# Designing a nanobody against a molybdopterin synthase subunit

The target is the molybdopterin synthase sulfur carrier subunit from *Acinetobacter*.

Target sequence: MSAVQVTIEGYGAIQRQLPSKLILDYPSEVLVSDVLAKIVNQYPEVQKALDRCACAIGEDIIARQTILKTDCTLVLLSPVAGG

Starting nanobody, numbered sequentially along the chain: AVQLQASGGGFVQPGGSLRLSCAASGFIDSRDYIGWFRQAPGKEREFVSAIKWSGGKTYYADSVKGRFTISRDNSKNTVYLQMNSLRAEDTATYYCARFNLRRIISGSGLEPYFVWGQGTQVTVSS

A model of the two together, with the target as the first chain:
Amino acid sequence: MSAVQVTIEGYGAIQRQLPSKLILDYPSEVLVSDVLAKIVNQYPEVQKALDRCACAIGEDIIARQTILKTDCTLVLLSPVAGG
Amino acid sequence: AVQLQASGGGFVQPGGSLRLSCAASGFIDSRDYIGWFRQAPGKEREFVSAIKWSGGKTYYADSVKGRFTISRDNSKNTVYLQMNSLRAEDTATYYCARFNLRRIISGSGLEPYFVWGQGTQVTVSS
């Protein structure tokens, strides 16, 4: 088992509710849903926006039950009509 | 230019069903998604479901999983959202969108490109 560093990048509405640099470290593999729960723990105000977004890695939308096994960038897509 | 035409909204009782259609004109890249988003009055637009054009892999928000089914008709360039077991909380304007994730570069700040269709109203009330 190896440590996993997850970099969080928000796009759209959620981008304004998160710090510009958010990196979470885990001692082993981690569920996407657990990463999102940790974000909410640190930034409770983002819960609603986070519940509405799609999650992606690279060019692929991923399910929240996906297990992250290696360092990655987790993209949070919060589509906005106004910006 | 790609244009998206959404249709199929209406009024329905709780527990009922509706099928939304999104007809796309023009070229759709194999790496693109066609998906559905919805926006209730006073709320932000939220992800509902998407289908990847190549391979047809489907994705659902947790709130609709098991009740909604996204599909496509290759012969018509059309994506469908079958909505079953509808609830009052599903009331919203539903928008279809074409988008891709090719422009996301870690640390770059570039936003994904979205093309939106007109919305179609779904109202679920007793």
């Amino acid at each position: 088992m190896s440590a996993v560093q997850v970099t969080i990048e928000g796009y759209g509405a959620i981008q304004r509710q998160l710090p510009s640099k958010l990196i979470l470290d885990y001692p082993s593999e981690v569920l996407v849903s657990d990463v999102l729960a940790k974000i909410v723990n640190q930034y409770p105000e983002v819960q609603k926006a986070l519940d509405r977004c799609a999650c992606a890695i690279g060019e692929d939308i991923i399910a929240r039950q996906t297990i992250l096994k290696t360092d990655c960038t987790l993209v949070l897509l919060s589509p906005v009509a106004g910006g | 230019a790609v244009q998206l035409q959404a249709s199929g909204g209406g009024f329905v009782q709780p527990g009922g069903s509706l099928r939304l259609s999104c007809a796309a004109s023009g070229f759709i890249d194999s790496r693109d998604y066609i998906g559905w988003f919805r926006q209730a009055p006073g709320k932000e637009r939220e992800f509902v479901s998407a289908i990847k054009w190549s391979g047809g892999k489907t994705y659902y928000a947790d709130s609709v999983k098991g009740r909604f089914t996204i599909s496509r008709d290759n012969s018509k360039n059309t994506v469908y959202l079958q909505m079953n077991s509808l609830r009052a909380e599903d009331t919203a304007t539903y928008y279809c969108a074409r988008f891709n994730l090719r422009r996301i570069i870690s640390g770059s700040g570039l936003e994904p490109y979205f093309v939106w269709g007109q919305g179609t109203q779904v109202t679920v009330s007793s």

All structures and outcomes here are a structural model's predictions, plausible but untested by experiment.

## Round 1: L101→I and F114→Y

Would you expect L101→I and F114→Y to help this binder engage the target? Yes, they should help.

In the binder's CDR3 loop, L101 touches the target's E59 and D60. Isoleucine keeps those contacts and adds the target's A56 and L77, so its branching may suit this nonpolar patch. Either ring at binder position 114 rests on the target's P79. Neither change can be credited alone, and both carry forward into the best design so far.

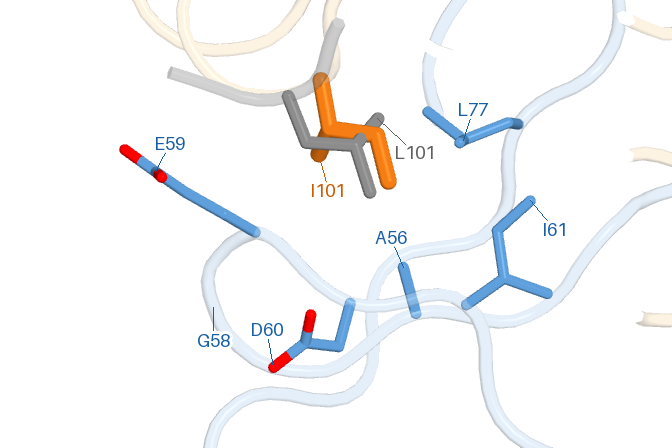
L101→I, with the old side chain gray, the new one orange, and target residues A56, G58, E59, D60, I61 and L77 blue. The close-ups each come from a single predicted structure, whose polar contacts are dashed; a bond that most other predictions lack is treated as absent in the text.

## Round 2: I101→L, I105→L, P112→A and Y114→F

Suppose I101→L, I105→L, P112→A and Y114→F were introduced into CDR3. What would happen to binding? It would probably weaken.

Leucine at 101 loses the target's A56, and leucine at 105 trades the target's Y11 for G58 while keeping V75. Binder position 112 still has no stable contact, and 114 still meets the target's P79. Shape may matter even among similarly greasy side chains. The round 1 design remains the base.

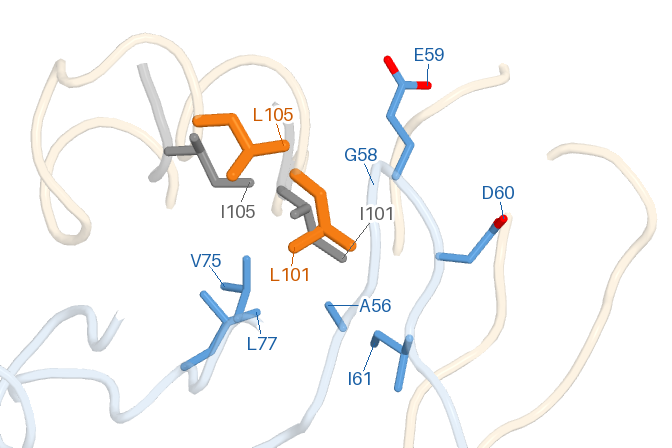
I101→L and I105→L near the target's A56, G58, E59, V75 and L77.

## Round 3: Y59→M and I101→N

Does binding survive Y59→M and I101→N intact? No, it is predicted to weaken.

In CDR2, methionine extends the tyrosine's contact with the target's I61 to I62 and A63. The binder's N101 hydrogen-bonds to the target's G58 backbone and touches A56 and V75, but leaves E59, D60 and L77. The binder's I104 also loses the target's Y11 and L77. The new contacts apparently do not repay the lost packing, and both changes are dropped.

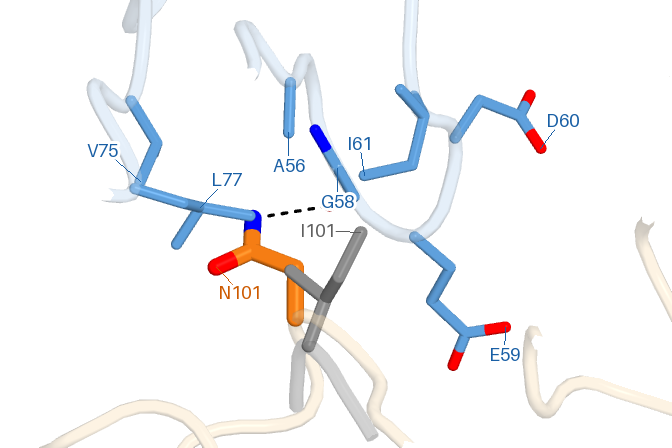
I101→N beside the target's A56, G58, V75 and L77.

## Round 4: R103→P and L110→G

Would you expect R103→P and L110→G to help the binder? No, they should greatly hinder engagement.

Neither original CDR3 residue holds the target steadily. Proline now touches the target's G58, and binder residues 111 and 112 reach the target's Y11. However, the binder's I101, R102 and I104 lose the target's D60, E59 and L77, respectively. Proline's rigid backbone may distort the loop, though it is not tested alone. The pair is set aside.

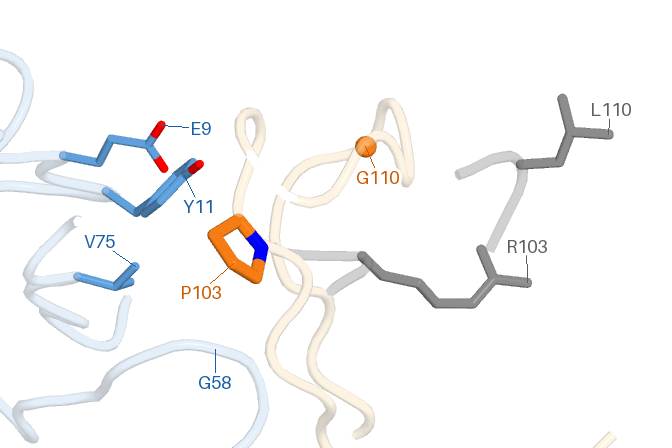
R103→P and L110→G near the target's E9, Y11, G58 and V75, with the old binder overlaid on the new pose.

## Round 5: Y59→D and Y114→R

Suppose the binder carried Y59→D and Y114→R. What would happen to its binding? It would probably weaken sharply.

Aspartate still touches the target's I61, but offers a charge to a nonpolar side chain. Arginine gives up the tyrosine's contact with the target's P79, and the binder's R45 loses the target's A81. Either lost ring could be responsible, and both tyrosines stay.

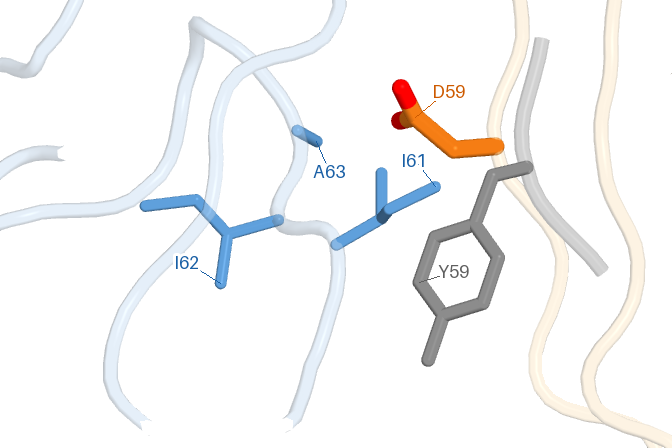
Y59→D beside the target's I61, I62 and A63.

## Round 6: R31→P and F99→T

Does binding survive R31→P and F99→T intact? No, it is predicted to weaken severely.

The variant cannot be placed reliably on the target, so only the old contacts offer clues. R31 in CDR1 merely grazes the target's E59, whereas F99 in CDR3 lies against the target's I61. Threonine may be too small to replace that ring, or proline may bend CDR1. Neither is kept.

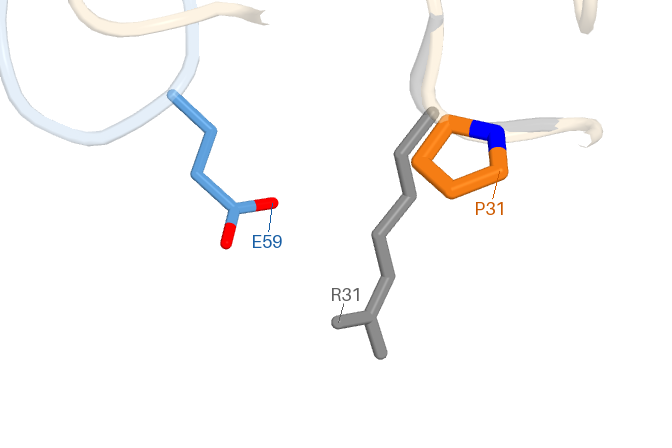
R31→P near the target's E59, with the variant overlaid on the earlier pose.

## Round 7: Y59→V and I101→F

Would you expect Y59→V and I101→F to improve engagement? No, they should hinder it badly.

Valine retains contact with the target's I61. Phenylalanine trades the target's D60 for I61, while the binder's I104 and I105 lose the target's L77 and Y11, respectively. A bulky ring at 101 may displace its neighbours, although valine could share the blame. Both are discarded.

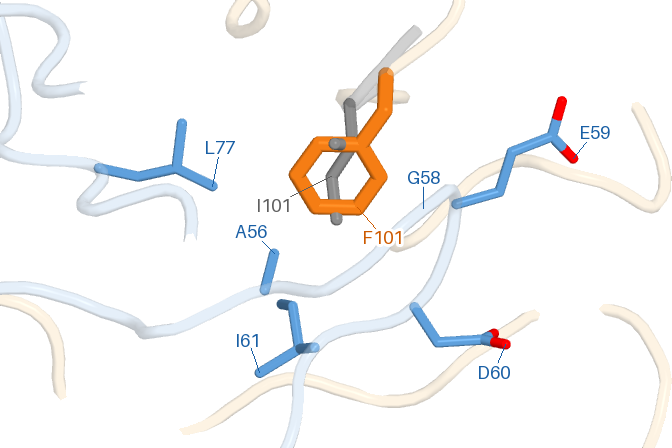
I101→F among the target's A56, E59, D60, I61 and L77.

## Round 8: Y33→L and Y114→N

Suppose Y33→L and Y114→N were introduced. How would binding respond? It would probably be much weaker.

Y33 in CDR1 leans on the target's I61 and hydrogen-bonds to the backbone of E59 and I61. Leucine's side chain cannot make those bonds and only brushes I61. Asparagine at 114 loses hold of the target's P79. New polar contacts from the binder's K57 and Y59 to the target's D60 seem poor compensation, and the changes are dropped.

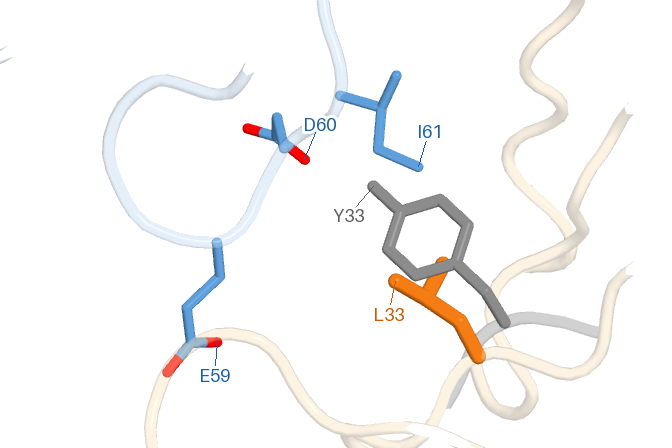
Y33→L beside the target's E59, D60 and I61.

## Round 9: Y33→L, I101→D, R102→H and Y114→F

Does binding survive Y33→L, I101→D, R102→H and Y114→F? No, a large loss is predicted.

No dependable pose emerges. The binder gives up Y33's hydrogen-bonding hydroxyl, and aspartate puts a negative charge where I101 meets the target's acidic E59 and D60. Replacing the binder's R102 also removes a positive charge beside that patch. Repulsion is plausible, but the changes cannot be separated, and none is kept.

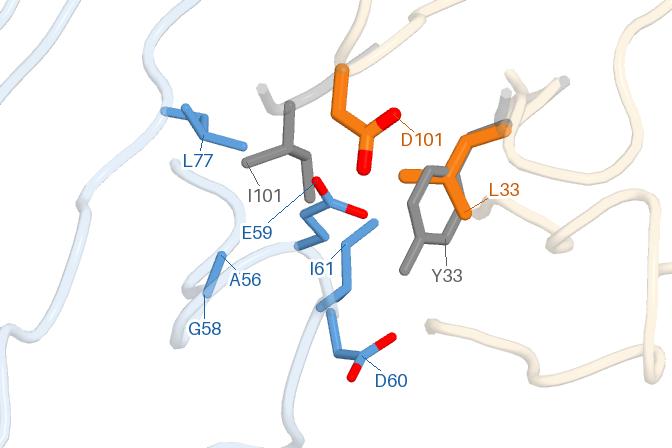
I101→D and Y33→L overlaid on the earlier pose, near the target's E59, D60, I61 and L77.

## Round 10: Y33→H and I101→Y

Would you expect Y33→H and I101→Y to help? No, they should strongly hinder engagement.

The modelled complex is too uncertain to read. Histidine may be too short to reach the target's E59 and I61 backbone as the binder's Y33 does, and tyrosine at 101 may crowd the target's A56 and L77. The round 1 design stands.

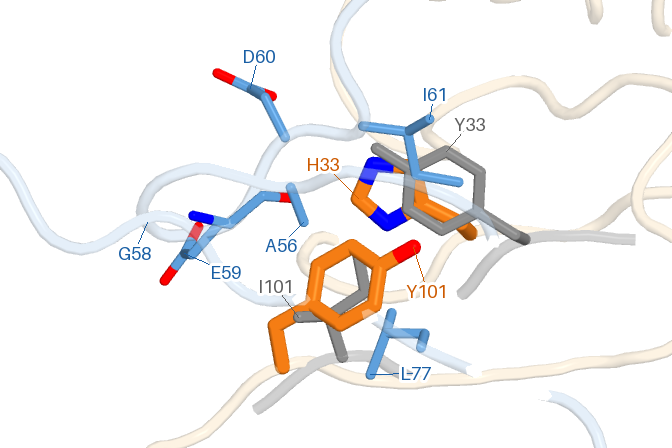
I101→Y and Y33→H with the target's A56, E59, I61 and L77.

## Round 11: I105→L and Y114→F

Suppose only I105→L and Y114→F were introduced. What would happen to binding? It would probably weaken.

Binder position 105 still touches the target's Y11 and V75, and 114 still touches the target's P79. The binder's I101 even gains the target's I61, so the contacts do not explain the decline. This pair, also present in round 2, is unfavorable by itself and is dropped.

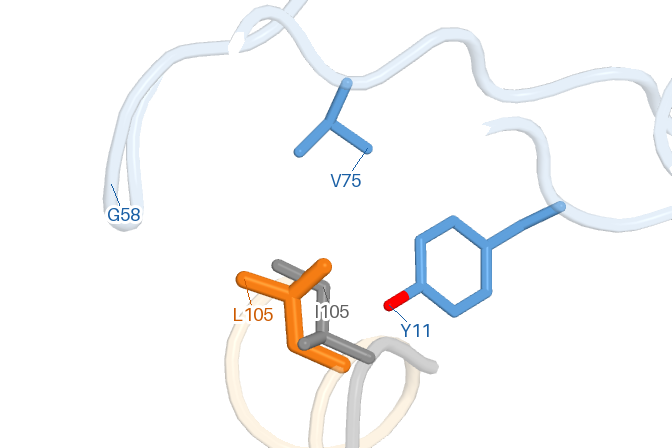
I105→L beside the target's Y11, G58 and V75.

## Round 12: Y33→M, Y59→I, I104→D and Y114→V

Does binding come through Y33→M, Y59→I, I104→D and Y114→V intact? No, it is expected to weaken greatly.

The variant has no trustworthy placement. It removes binder rings that meet the target's I61 and P79, and puts a charge where CDR3's I104 nestles against the target's Y11 and L77. Burying aspartate is generally costly, but no single change can be blamed. All are discarded.

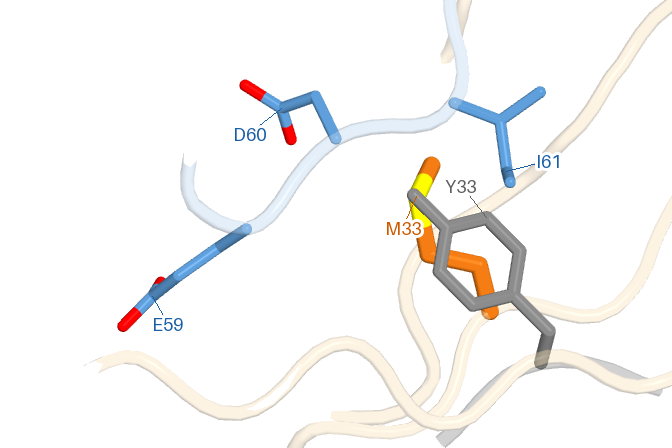
Y33→M near the target's E59, D60 and I61.

## Round 13: Y33→V and I104→F

Would you expect Y33→V and I104→F to help the binder engage? No, they should be a major hindrance.

The new contacts cannot be assigned with confidence. Valine lacks the reach and hydroxyl that let tyrosine bond to the target's backbone. Phenylalanine keeps position 104 nonpolar, but may be too large beside the target's Y11 and L77. Neither carries forward.

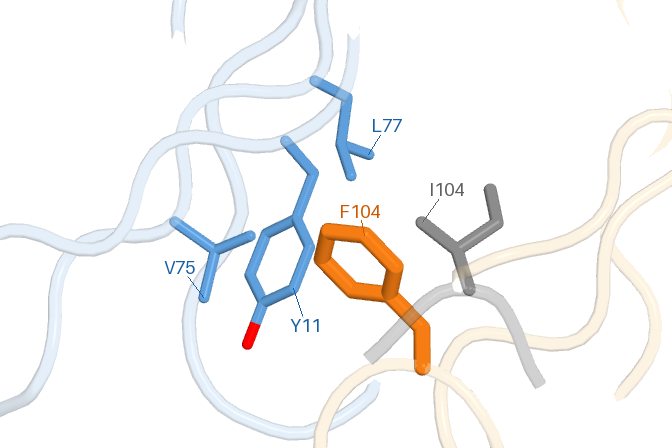
I104→F beside the target's Y11, V75 and L77.

## Round 14: R31→Y, A50→F, I104→L and Y114→L

Suppose the binder took on R31→Y, A50→F, I104→L and Y114→L. What would become of binding? It would likely fall steeply.

Without a credible pose, explanations are tentative. A50 in CDR2 just reaches the target's I61 and may lack room for a ring, while the binder's R31 has little contact to lose. The leucines alter side chains that meet the target's Y11, L77 and P79. The whole set is dropped.

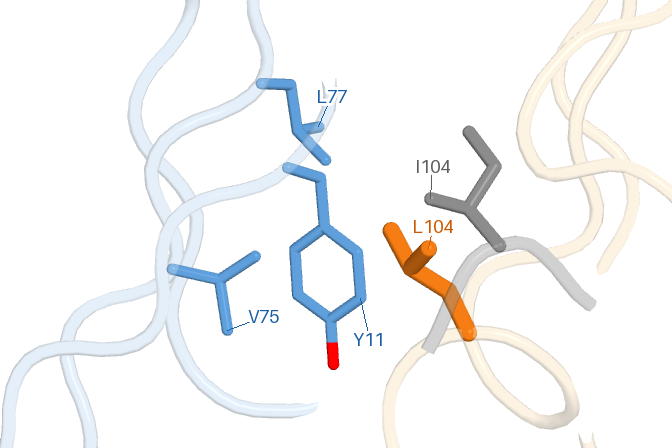
I104→L near the target's Y11, V75 and L77.

## Round 15: K52→D and I101→H

Does binding survive K52→D and I101→H intact? No, it is predicted to be far weaker.

K52 in CDR2 forms a salt bridge with the target's D60, which aspartate would be expected to repel. Histidine brings a polar ring to where isoleucine meets the target's A56 and L77. Either could explain why no convincing complex is found, and neither is retained.

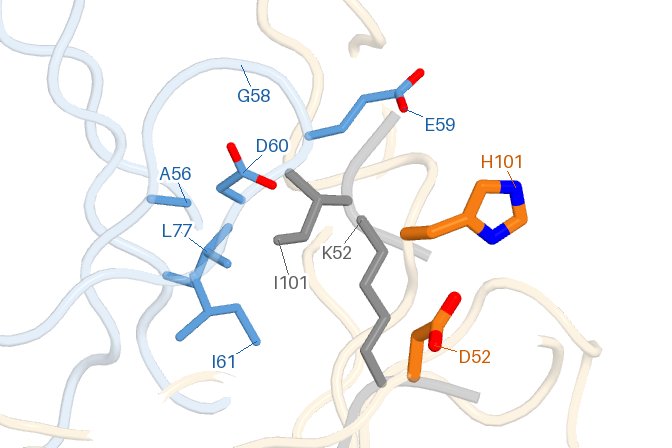
I101→H and K52→D with the target's A56, E59, D60 and L77.

## Round 16: Y33→F and I105→A

Would you expect Y33→F and I105→A to aid engagement? No, they should hinder it.

Phenylalanine lies against the target's D60 and I61 but loses the backbone hydrogen bonds. Alanine shifts from the target's Y11 and V75 to G58 and E59, and the binder's I101 and I104 lose the target's A56 and L77, respectively. The setback is milder than in other rounds replacing Y33, hinting that the ring itself is useful, though the accompanying changes differ. Both are dropped.

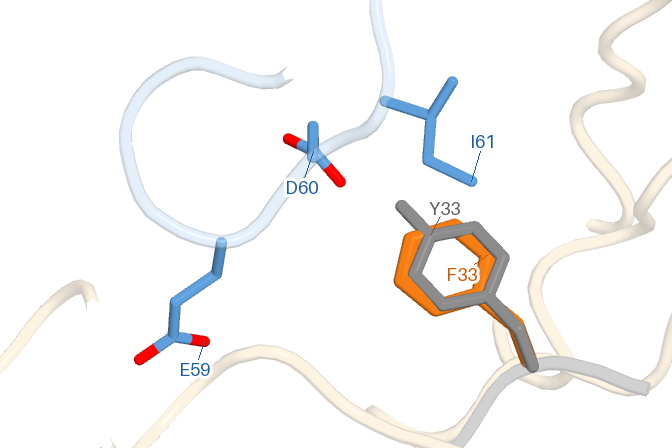
Y33→F beside the target's E59, D60 and I61.

## Round 17: Y59→F and Y114→Q

Suppose Y59→F and Y114→Q were introduced. What would happen to binding? It would probably weaken a great deal.

Phenylalanine keeps the target's I61 and adds I62. Glutamine, however, lets go of the target's P79, and the binder's R45 moves from the target's A81 to P79. Rounds 5 and 8 also lose the A81 contact, suggesting that a ring at 114 supports this edge of the interface. The round 1 design is still the best so far.

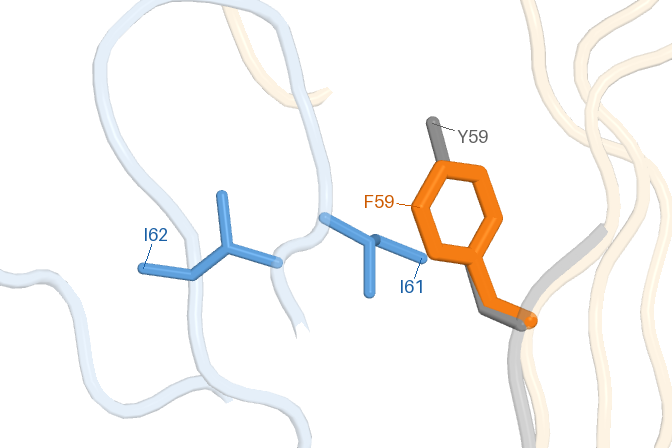
Y59→F next to the target's I61 and I62.

## Round 18: L110→G and P112→G

Does binding survive L110→G and P112→G intact? Yes, and it is predicted to improve.

Neither CDR3 position has a lasting target contact before or after. The only addition is between the binder's E111 and the target's G83, so contacts explain little. Glycines may let the loop settle with less strain. Because L110→G also appears in round 4, suspicion there falls more on R103→P. Both glycines join the best design so far.

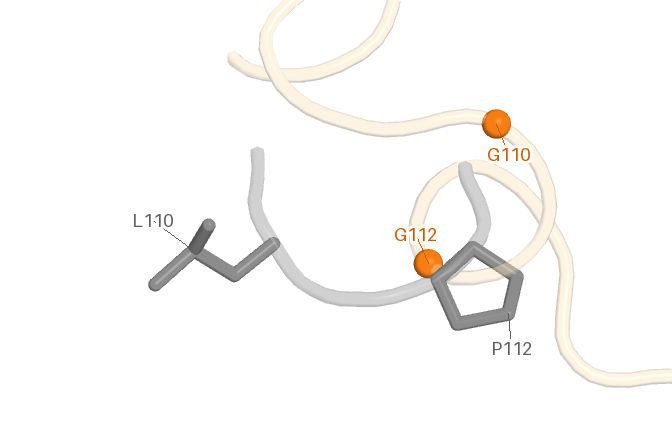
L110→G and P112→G, with the old binder overlaid on the new pose and no target residue near enough to draw.

## Round 19: G55→D, Y59→I, E111→D and Y113→E

Would you expect G55→D, Y59→I, E111→D and Y113→E to help this binder engage the target? Yes, they should help.

In the round 18 design, the binder's Y59 touches the target's I61 and I62 and hydrogen-bonds to the I61 backbone. Isoleucine gives up that bond but spans I61, I62 and A63, a nonpolar stretch that plausibly suits it. None of the new acidic residues steadily contacts the target, and position 111 loses the target's G83.

The binder's K52 takes over from Y33 in bonding to the target's E59 backbone. Although only position 59 among the changed sites now touches the target, its contribution is not isolated. All four changes are kept.

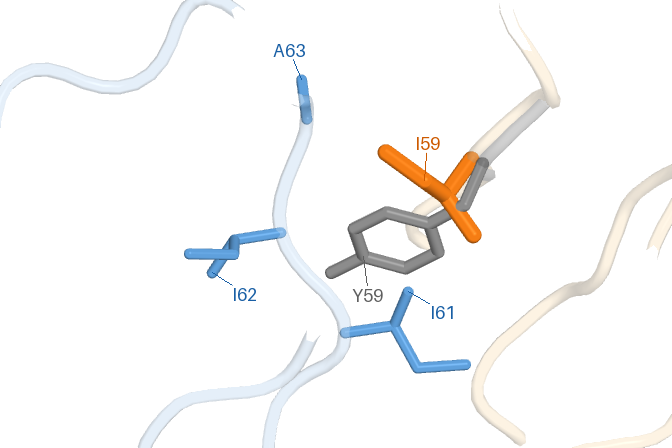
Y59→I beside the target's I61, I62 and A63.

## The resulting design

The round 19 design is the best overall, combining G55→D, Y59→I, L101→I, L110→G, E111→D, P112→G, Y113→E and F114→Y. It is predicted to bind far better than the starting nanobody, with moderate confidence in the modelled interface.

Final sequence: AVQLQASGGGFVQPGGSLRLSCAASGFIDSRDYIGWFRQAPGKEREFVSAIKWSDGKTIYADSVKGRFTISRDNSKNTVYLQMNSLRAEDTATYYCARFNIRRIISGSGGDGEYVWGQGTQVTVSS

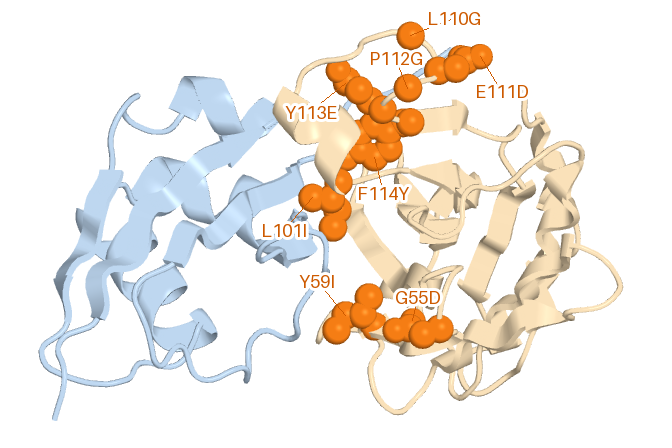
The whole final complex, with the target pale blue, the binder pale orange, and side chains that differ from the start as orange spheres.

## What this target wants from a binder

Around the target's E59–A63 loop, the predictions favor positive charges beside nonpolar packing. The binder's K52 and R102 form salt bridges with the target's D60 and E59, respectively. The binder's Y33, I59 and F99 gather around the target's I61, with the tyrosine also bonding to its backbone.

Against the target's Y11, A56, V75 and L77, the predictions favor isoleucines at binder positions 101, 104 and 105. The binder's framework, never varied, supplies the rest: F37 and W116 meet the target's P79, R45 meets its A81, and E44, E46 and F47 engage its R52. Tyrosine is the favored residue at binder position 114, although its contact with the target's P79 is not evident in the final model. Glycines at 110 and 112 are favored as a pair.

The predictions discourage replacing the binder's Y33, putting polar or bulky residues at 101, and introducing proline at 31 or 103. Acidic residues appear acceptable at 55, 111 and 113, which make no stable contact, but look unfavorable at 52, 59, 101 and 104. Every round combines changes, so these single-position preferences remain inferences.